Nanobody design against an NTF2 fold domain-containing protein

The target is an NTF2 fold domain-containing protein from Flavobacteriia, possibly a single domain of it.

Target sequence: MESPLIPKKENAIDYAENILFELYGKEKIQYEKPYQIHLICDYWIMTGTLPKGMKGGTFELVFDSWNGKILILKHGK

Starting nanobody, numbered sequentially along the chain, as is the target: QVQLQESGGGLVQAGGSLRLSCAASGSTSDIAKMGWYRQAPGKQRELLASITLDDITNYADSVKDRFTISRDNAKNTVYLQINSLKPEDTAVYYCNSIVIYGYGSREDYWGQGTQVTVSS

Here is the predicted structure of the unmutated complex.
């Protein structure tokens, strides 16, 4: 029996952070904690938090739990 | 699968400015980030600035007061405005693009470089 490549929340956070840190910088992404992360219909959906008084936006990352395929990857300004 | 072509380099006097351009072609829809690096003879290649397809920019501390990265609305060309040039800015300037594959792996593509020479 096969299992998902990314079965648990901590696996999903590690996978997402590796991608997000490379693209946007580790410090920027860590400043956008806490993350919201949910597994819905075999997809991980992860967003950040923009602190009060900060301009711009935060990230959205959606990926398949079974194979890691990225469906959405963006960061607001 | 991505080809990058830099332009806009040349000889300029100290205190001057140049605008470097990098045109991307090929499989450009997968590009997640583009950046500018430079390498002087005998030194390591250093990151100067980067810009994501979402227009998130980052700069090396050494240049953030003088250099500005941007891209045009077509999204296939990035620019580096380099102001208040000093002789120590003399280097080959390289464009880079990063493709993130749908499974989280990455690949870097590089241009051939454009020479910037700053005379005193």
């Amino acid at each position: 029996m096969e299992s998902p490549l990314i079965p648990k929340k901590e696996n999903a956070i590690d996978y997402a952070e590796n991608i997000l840190f490379e693209l946007y910088g580790k410090e920027k992404i860590q400043y956008e904690k806490p993350y919201q992360i949910h597994l819905i219909c075999d997809y991980w959906i992860m967003t950040g938090t923009l602190p009060k008084g900060m301009k711009g936006g935060t990230f959205e990352l959606v990926f398949d739990s079974w194979n890691g395929k990225i469906l959405i990857l963006k960061h607001g300004k | 699968q991505v080809q990058l072509q830099e332009s806009g380099g040349g000889l300029v006097q100290a205190g001057g400015s140049l605008r470097l351009s990098c045109a991307a072609s090929g499989s450009t829809s997968d590009i997640a980030k583009m950046g500018w690096y430079r390498q002087a003879p005998g030194k390591q290649r250093e990151l100067l600035a980067s810009i994501t397809l979402d227009d998130i920019t980052n700069y090396a501390d050494s240049v953030k007061d003088r250099f500005t990265i941007s891209r045009d609305n077509a999204k296939n060309t990035v620019y580096l405005q380099i102001n208040s040039l000093k002789p120590e800015d003399t280097a080959v300037y390289y464009c880079n693009s990063i493709v993130i594959y749908g499974y989280g792996s990455r690949e870097d593509y590089w241009g051939q470089g454009t020479q910037v020479t700053v005379s005193s």

All structures and binding outcomes here come from computation, and none has been measured.

The first variant changes Ile98 to Leu, Arg106 to Val and Asp108 to His in the binder's CDR3, and it outperforms the starting design in silico. Arg106 trades its salt bridge with target Glu22 for packing by valine. Positions 98 and 108 had no stable contact, but Leu98 now rests against target Glu22 and Leu23, and His108 hydrogen-bonds to Glu22. These additions may outweigh the lost salt bridge, though no mutation can be credited alone. This becomes the running best.

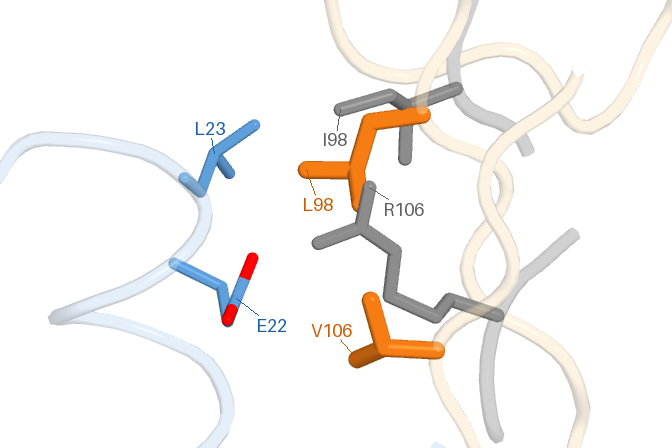
Arg106 to Val and Ile98 to Leu beside target Glu22 and Leu23, with old side chains gray, new ones orange and target residues blue. The close-ups each come from a single predicted structure, whose polar contacts are dashed; some don't hold up in repeat predictions, and the text doesn't count them.

Thr52 to Ile, in CDR2, leaves computed binding about level. Isoleucine lies against target Leu23 and Tyr24, as threonine does. Nearby, binder Asp54 loses its hydrogen bonds to the target, while Val106 reaches target Ile19. Extra hydrophobicity seems to offer no net gain here, and Thr52 stays.

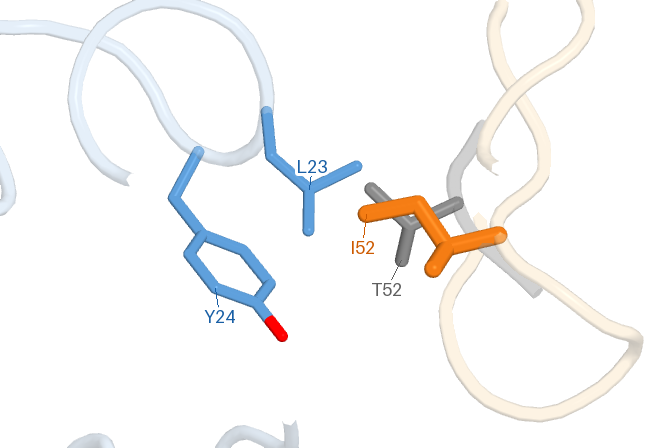
Thr52 to Ile, with target Leu23 and Tyr24.

Combining Ala32 to Phe in CDR1, Thr52 to Ile and Gly102 to Phe in CDR3 is predicted to impair binding severely. No reliable pose emerges, and the set is dropped. Since Ile52 was tolerated alone, suspicion falls on the phenylalanines. Gly102 makes a backbone hydrogen bond with target Ile70, and a ring might crowd that close approach.

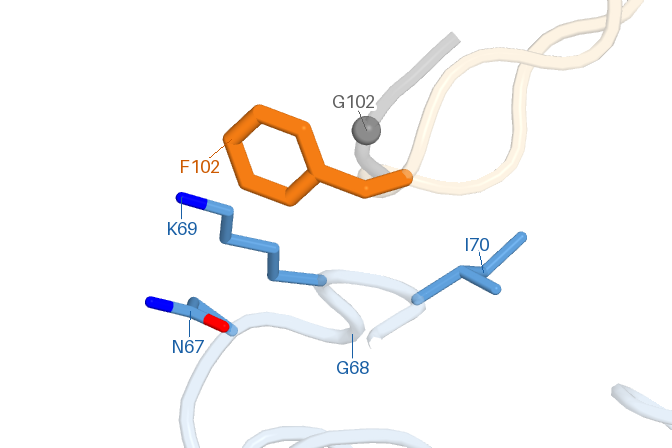
Gly102 to Phe, laid onto the earlier pose, with target Asn67, Gly68, Lys69 and Ile70.

With Lys33 to Asn, Thr52 to Ser and Asp54 to Ser, computed binding goes down sharply. The binder cannot be placed with confidence, so the variant is discarded. In the running best, Lys33 hydrogen-bonds to the backbone of target Glu22 and Leu23, Thr52 leans on Leu23 and Tyr24, and Asp54 bonds to Tyr24 and the His75 backbone. Shortening all three plausibly leaves too little within reach of this helix.

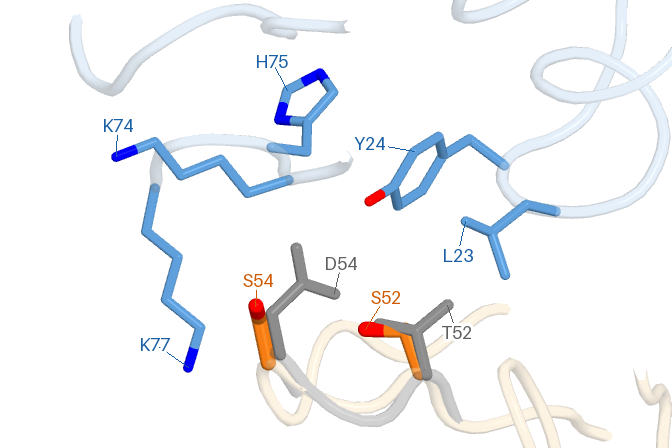
Asp54 to Ser and Thr52 to Ser, laid onto the earlier pose, near target Leu23, Tyr24, Lys74, His75 and Lys77.

A variant carrying Thr52 to Ile, Asp55 to Leu and Tyr103 to Trp is predicted to bind far worse. It too lacks a dependable pose and is set aside. Leucine cannot form Asp55's salt bridge with target Lys77, and tryptophan may be too bulky where the Tyr103 backbone bonds to target Tyr15. Either could contribute.

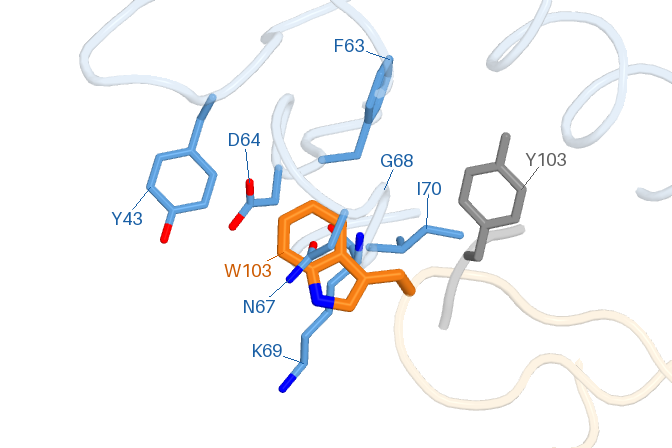
Tyr103 to Trp, laid onto the earlier pose, with target residues including Phe63, Asn67, Gly68, Lys69 and Ile70.

Asp54 to Arg, Ile56 to Leu and Gly102 to Ser together come out roughly even in the prediction. Arg54 gives up the bonds to target Tyr24 and His75, Leu56 retains Tyr24 but not Lys77, and Ser102 preserves the backbone bond to Ile70. Binder Thr52 loses its packing, while Ile100 and Val106 pick up target Leu73 and Ile19, perhaps in compensation. Asp54 therefore looks dispensable in this setting. The running best is unchanged.

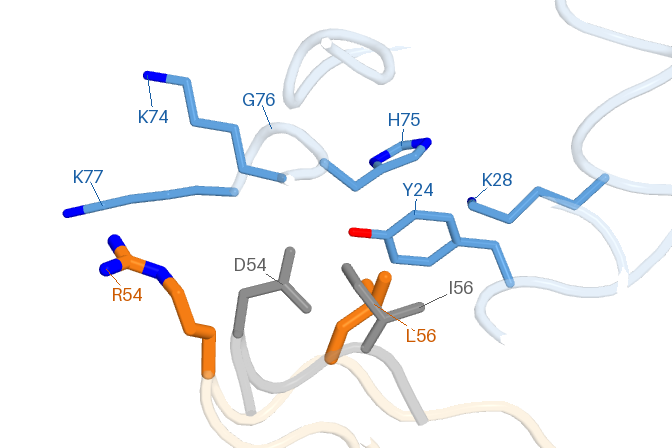
Ile56 to Leu and Asp54 to Arg, with target residues including Tyr24, His75 and Lys77.

Gly102 to Thr on its own is predicted to improve binding. Threonine keeps the backbone bond to target Ile70 and adds packing against Lys69, although binder Gly104 loses its bond to target Tyr15. A compact, branched side chain may add contact while steadying the loop. Thr102 is carried forward.

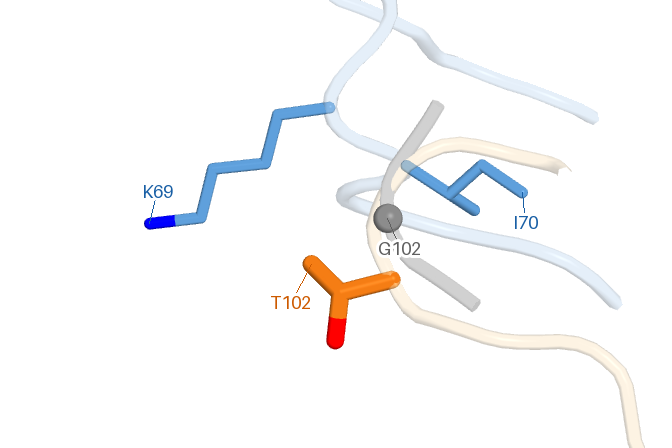
Gly102 to Thr beside target Lys69 and Ile70.

Next, CDR2's Leu53 is changed to Lys, and the variant comes out ahead in the prediction. Neither residue has a lasting contact with the target, so the contacts do not explain the gain. Lys53 joins the running best.

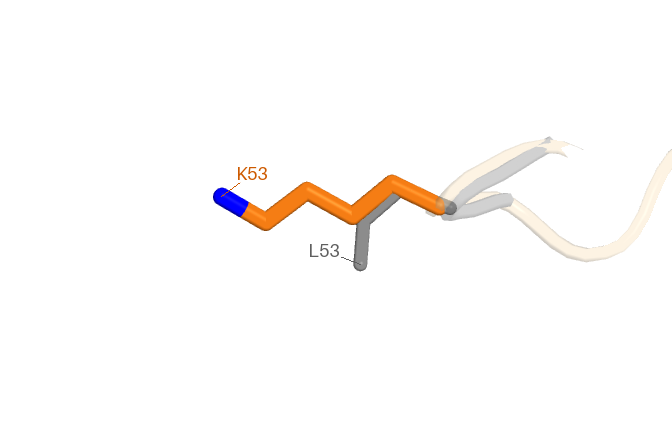
Leu53 to Lys, with no target residue close enough to draw.

The combination of Ala32 to Tyr, Ile56 to Val and Tyr103 to Ala underperforms in silico. Tyr32 settles against target Leu23 and Leu73, where alanine only grazed Leu23. However, Val56 no longer reaches target Lys28 or His75. Ala103 exchanges tyrosine's packing on Asn67 and Lys69, and its backbone bond to Tyr15, for a backbone bond to Asn67. The two truncations may cost more than the new ring supplies, and the set is not kept.

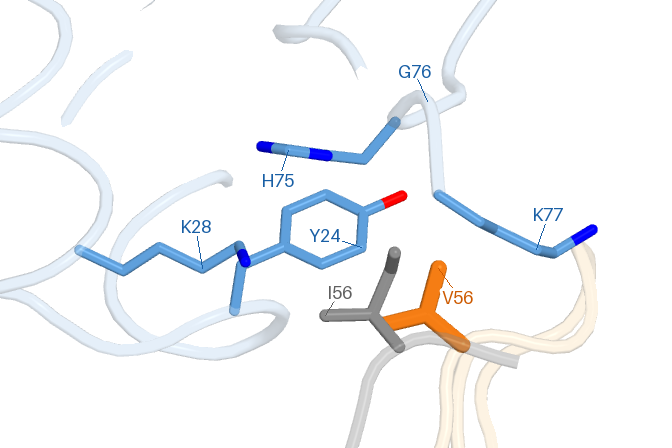
Ile56 to Val, with target Tyr24, Lys28, His75, Gly76 and Lys77.

Mutating Thr52 to Gly, Ile100 to Pro and Gly104 to Gln sends computed binding far down. No trustworthy pose is found, and none of these is retained. Glycine removes the side chain that meets target Leu23 and Tyr24. Proline replaces one that sits on Ile19, Leu23 and Leu73, and may also distort CDR3. Glutamine's share cannot be separated out.

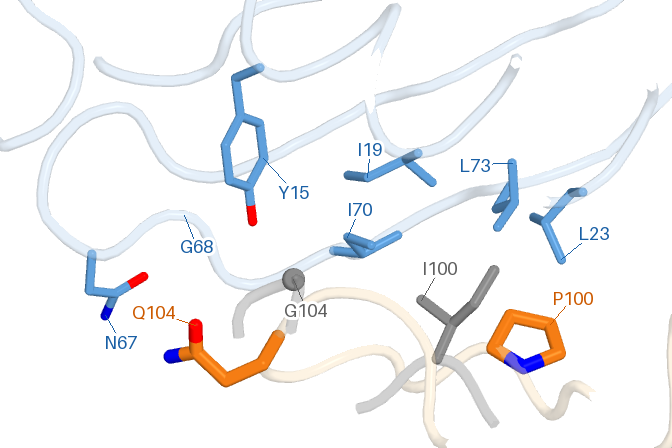
Ile100 to Pro and Gly104 to Gln, with target residues including Tyr15, Ile19, Leu23 and Leu73.

Tyr103 to Ala, now alone, comes out far behind in the prediction. Alanine merely brushes target Tyr15, and the packing on Asn67 and Lys69 disappears. Binder Asp55, Ile56 and Ile100 also lose contacts, suggesting that the tyrosine helps seat the whole nanobody in this version of the loop. Tyr103 stays.

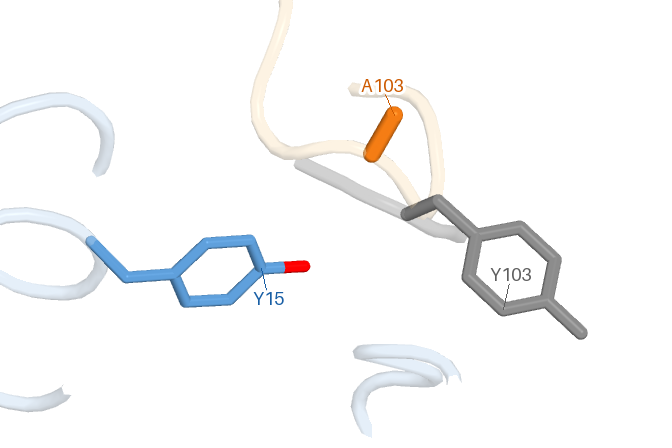
Tyr103 to Ala near target Tyr15, with the old binder laid onto the new pose.

When Ala32 to Tyr and Tyr103 to Ala are joined by Gly104 to Ile, computed binding goes up. Tyr32 again covers target Leu23 and Leu73. Where glycine made only glancing contact, Ile104 packs against target Leu5, Ile6 and Tyr15. Ala103 now nestles against Phe63 and Gly68 and forms a backbone bond with Gly68, while binder Ile100 gains target Ile70. Both earlier Ala103 variants had glycine at 104, so the likely reading is that isoleucine supplies a new hydrophobic anchor, beside which a small residue fits. All three mutations enter the running best.

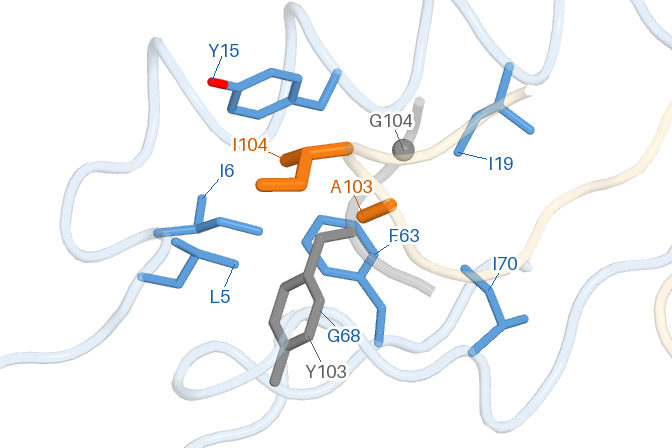
Tyr103 to Ala and Gly104 to Ile, with the old binder laid onto the new pose and target residues including Leu5, Ile6, Tyr15 and Phe63.

Thr52 to Ser, Thr102 to Val and Ile104 to Val give a variant that underperforms badly in silico. Ser52 scarcely meets target Tyr24, Val102 contacts Lys69 instead of Gly68, and Val104 has no persistent contact. Binder Ala103 also leaves target Phe63. Trimming positions 52 and 104 may loosen both ends of the interface, and the running best stands.

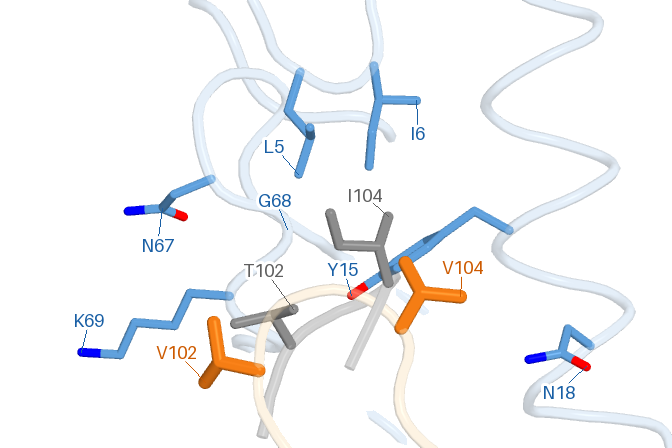
Thr102 to Val and Ile104 to Val, with target residues including Leu5, Ile6, Tyr15, Gly68 and Lys69.

Returning three positions to their starting residues, Tyr32 to Ala, Thr102 to Gly and Ile104 to Gly, is predicted to impair binding greatly. Ala32 and Gly102 only skim the target. Gly104 forms a backbone bond to target Tyr15 but cannot pack against Leu5 or Ile6. This again leaves Ala103 without a large neighbor at 104, consistent with its depending on one. The reversions are rejected.

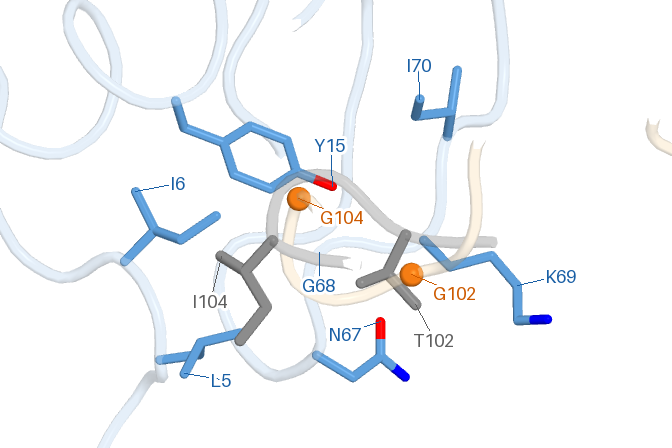
Ile104 to Gly and Thr102 to Gly, with target residues including Leu5, Ile6, Tyr15 and Gly68.

With the single mutation Ala103 to Trp, the nanobody is predicted to bind much worse. The packing on target Phe63 and the backbone bond to Gly68 vanish, and tryptophan makes only marginal contact with Leu5 and Asn67. Binder Ile104 also comes off target Leu5 and Ile6. The loop arrangement built around Ile104 apparently has no room for so large a ring, so Ala103 remains.

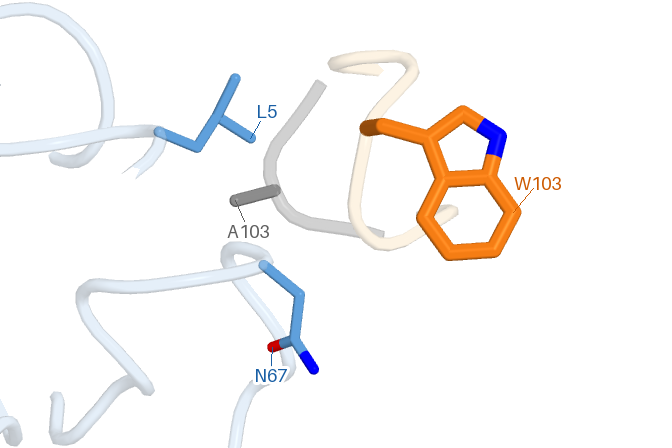
Ala103 to Trp near target Leu5 and Asn67, with the old binder laid onto the new pose.

Thr102 to Met, Ile104 to Phe and Val106 to Ile together come out well behind in the prediction. Phe104 meets the same target residues as isoleucine, Met102 shifts from Gly68 to Asn67 and Lys69, and Ile106 reaches Asn18 and Glu22. Yet binder Ala103 loses target Phe63, and Thr52 loses Leu23. The added bulk may disturb the fit, though the contacts do not single out a cause. The variant is dropped.

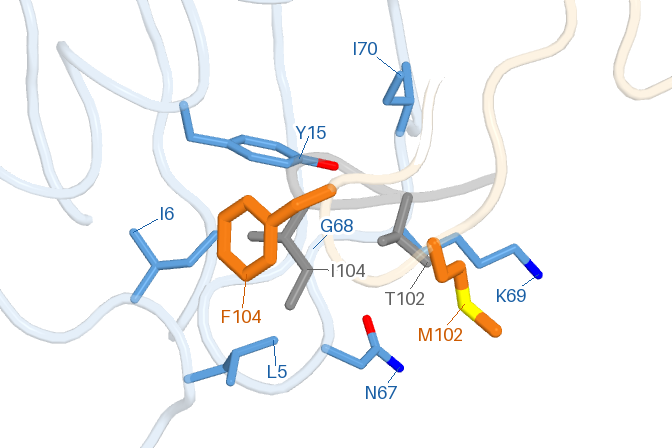
Ile104 to Phe and Thr102 to Met, with target residues including Leu5, Ile6, Tyr15, Asn67 and Lys69.

The overall best design carries Tyr32, Lys53, Leu98, Thr102, Ala103, Ile104, Val106 and His108. It is predicted to bind far better than the start, with a confidently modelled interface.

Final sequence: QVQLQESGGGLVQAGGSLRLSCAASGSTSDIYKMGWYRQAPGKQRELLASITKDDITNYADSVKDRFTISRDNAKNTVYLQINSLKPEDTAVYYCNSLVIYTAISVEHYWGQGTQVTVSS

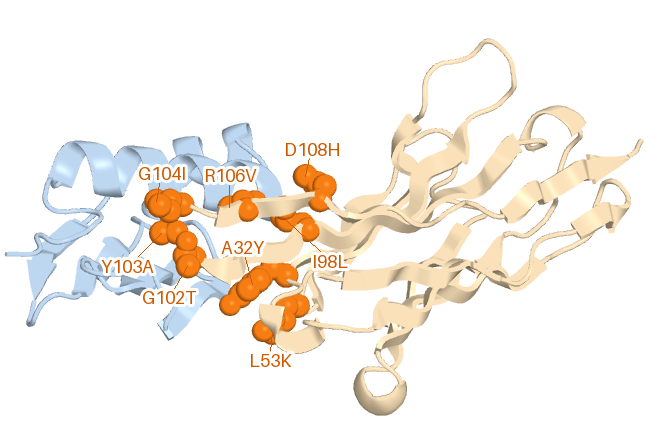
The final complex, with the target pale blue, the binder pale orange and side chains that differ from the start as orange spheres.

The predictions favor a binder that covers the target's helical Ile19, Leu23 and Tyr24 with well-fitted side chains. These are Tyr32, which also reaches target Leu73, aliphatic residues at 56, 98 and 100, and threonine or isoleucine at 52. Polar support comes from Lys33 and His108 bonding to target Glu22, and from the apparently replaceable Asp54 bonding to Tyr24 and His75. Lys53 is favored for reasons the contacts do not reveal.

In CDR3, the predictions favor compact threonine at 102, then alanine at 103 against target Phe63 and Gly68, paired with isoleucine at 104 against Leu5, Ile6 and Tyr15. They argue against Ala103 next to Gly104, and against tryptophan at 103. On weaker evidence from combined mutations, they also disfavor serine or glycine at 52, proline at 100, bulky residues at 102, and valine or phenylalanine in place of Ile104.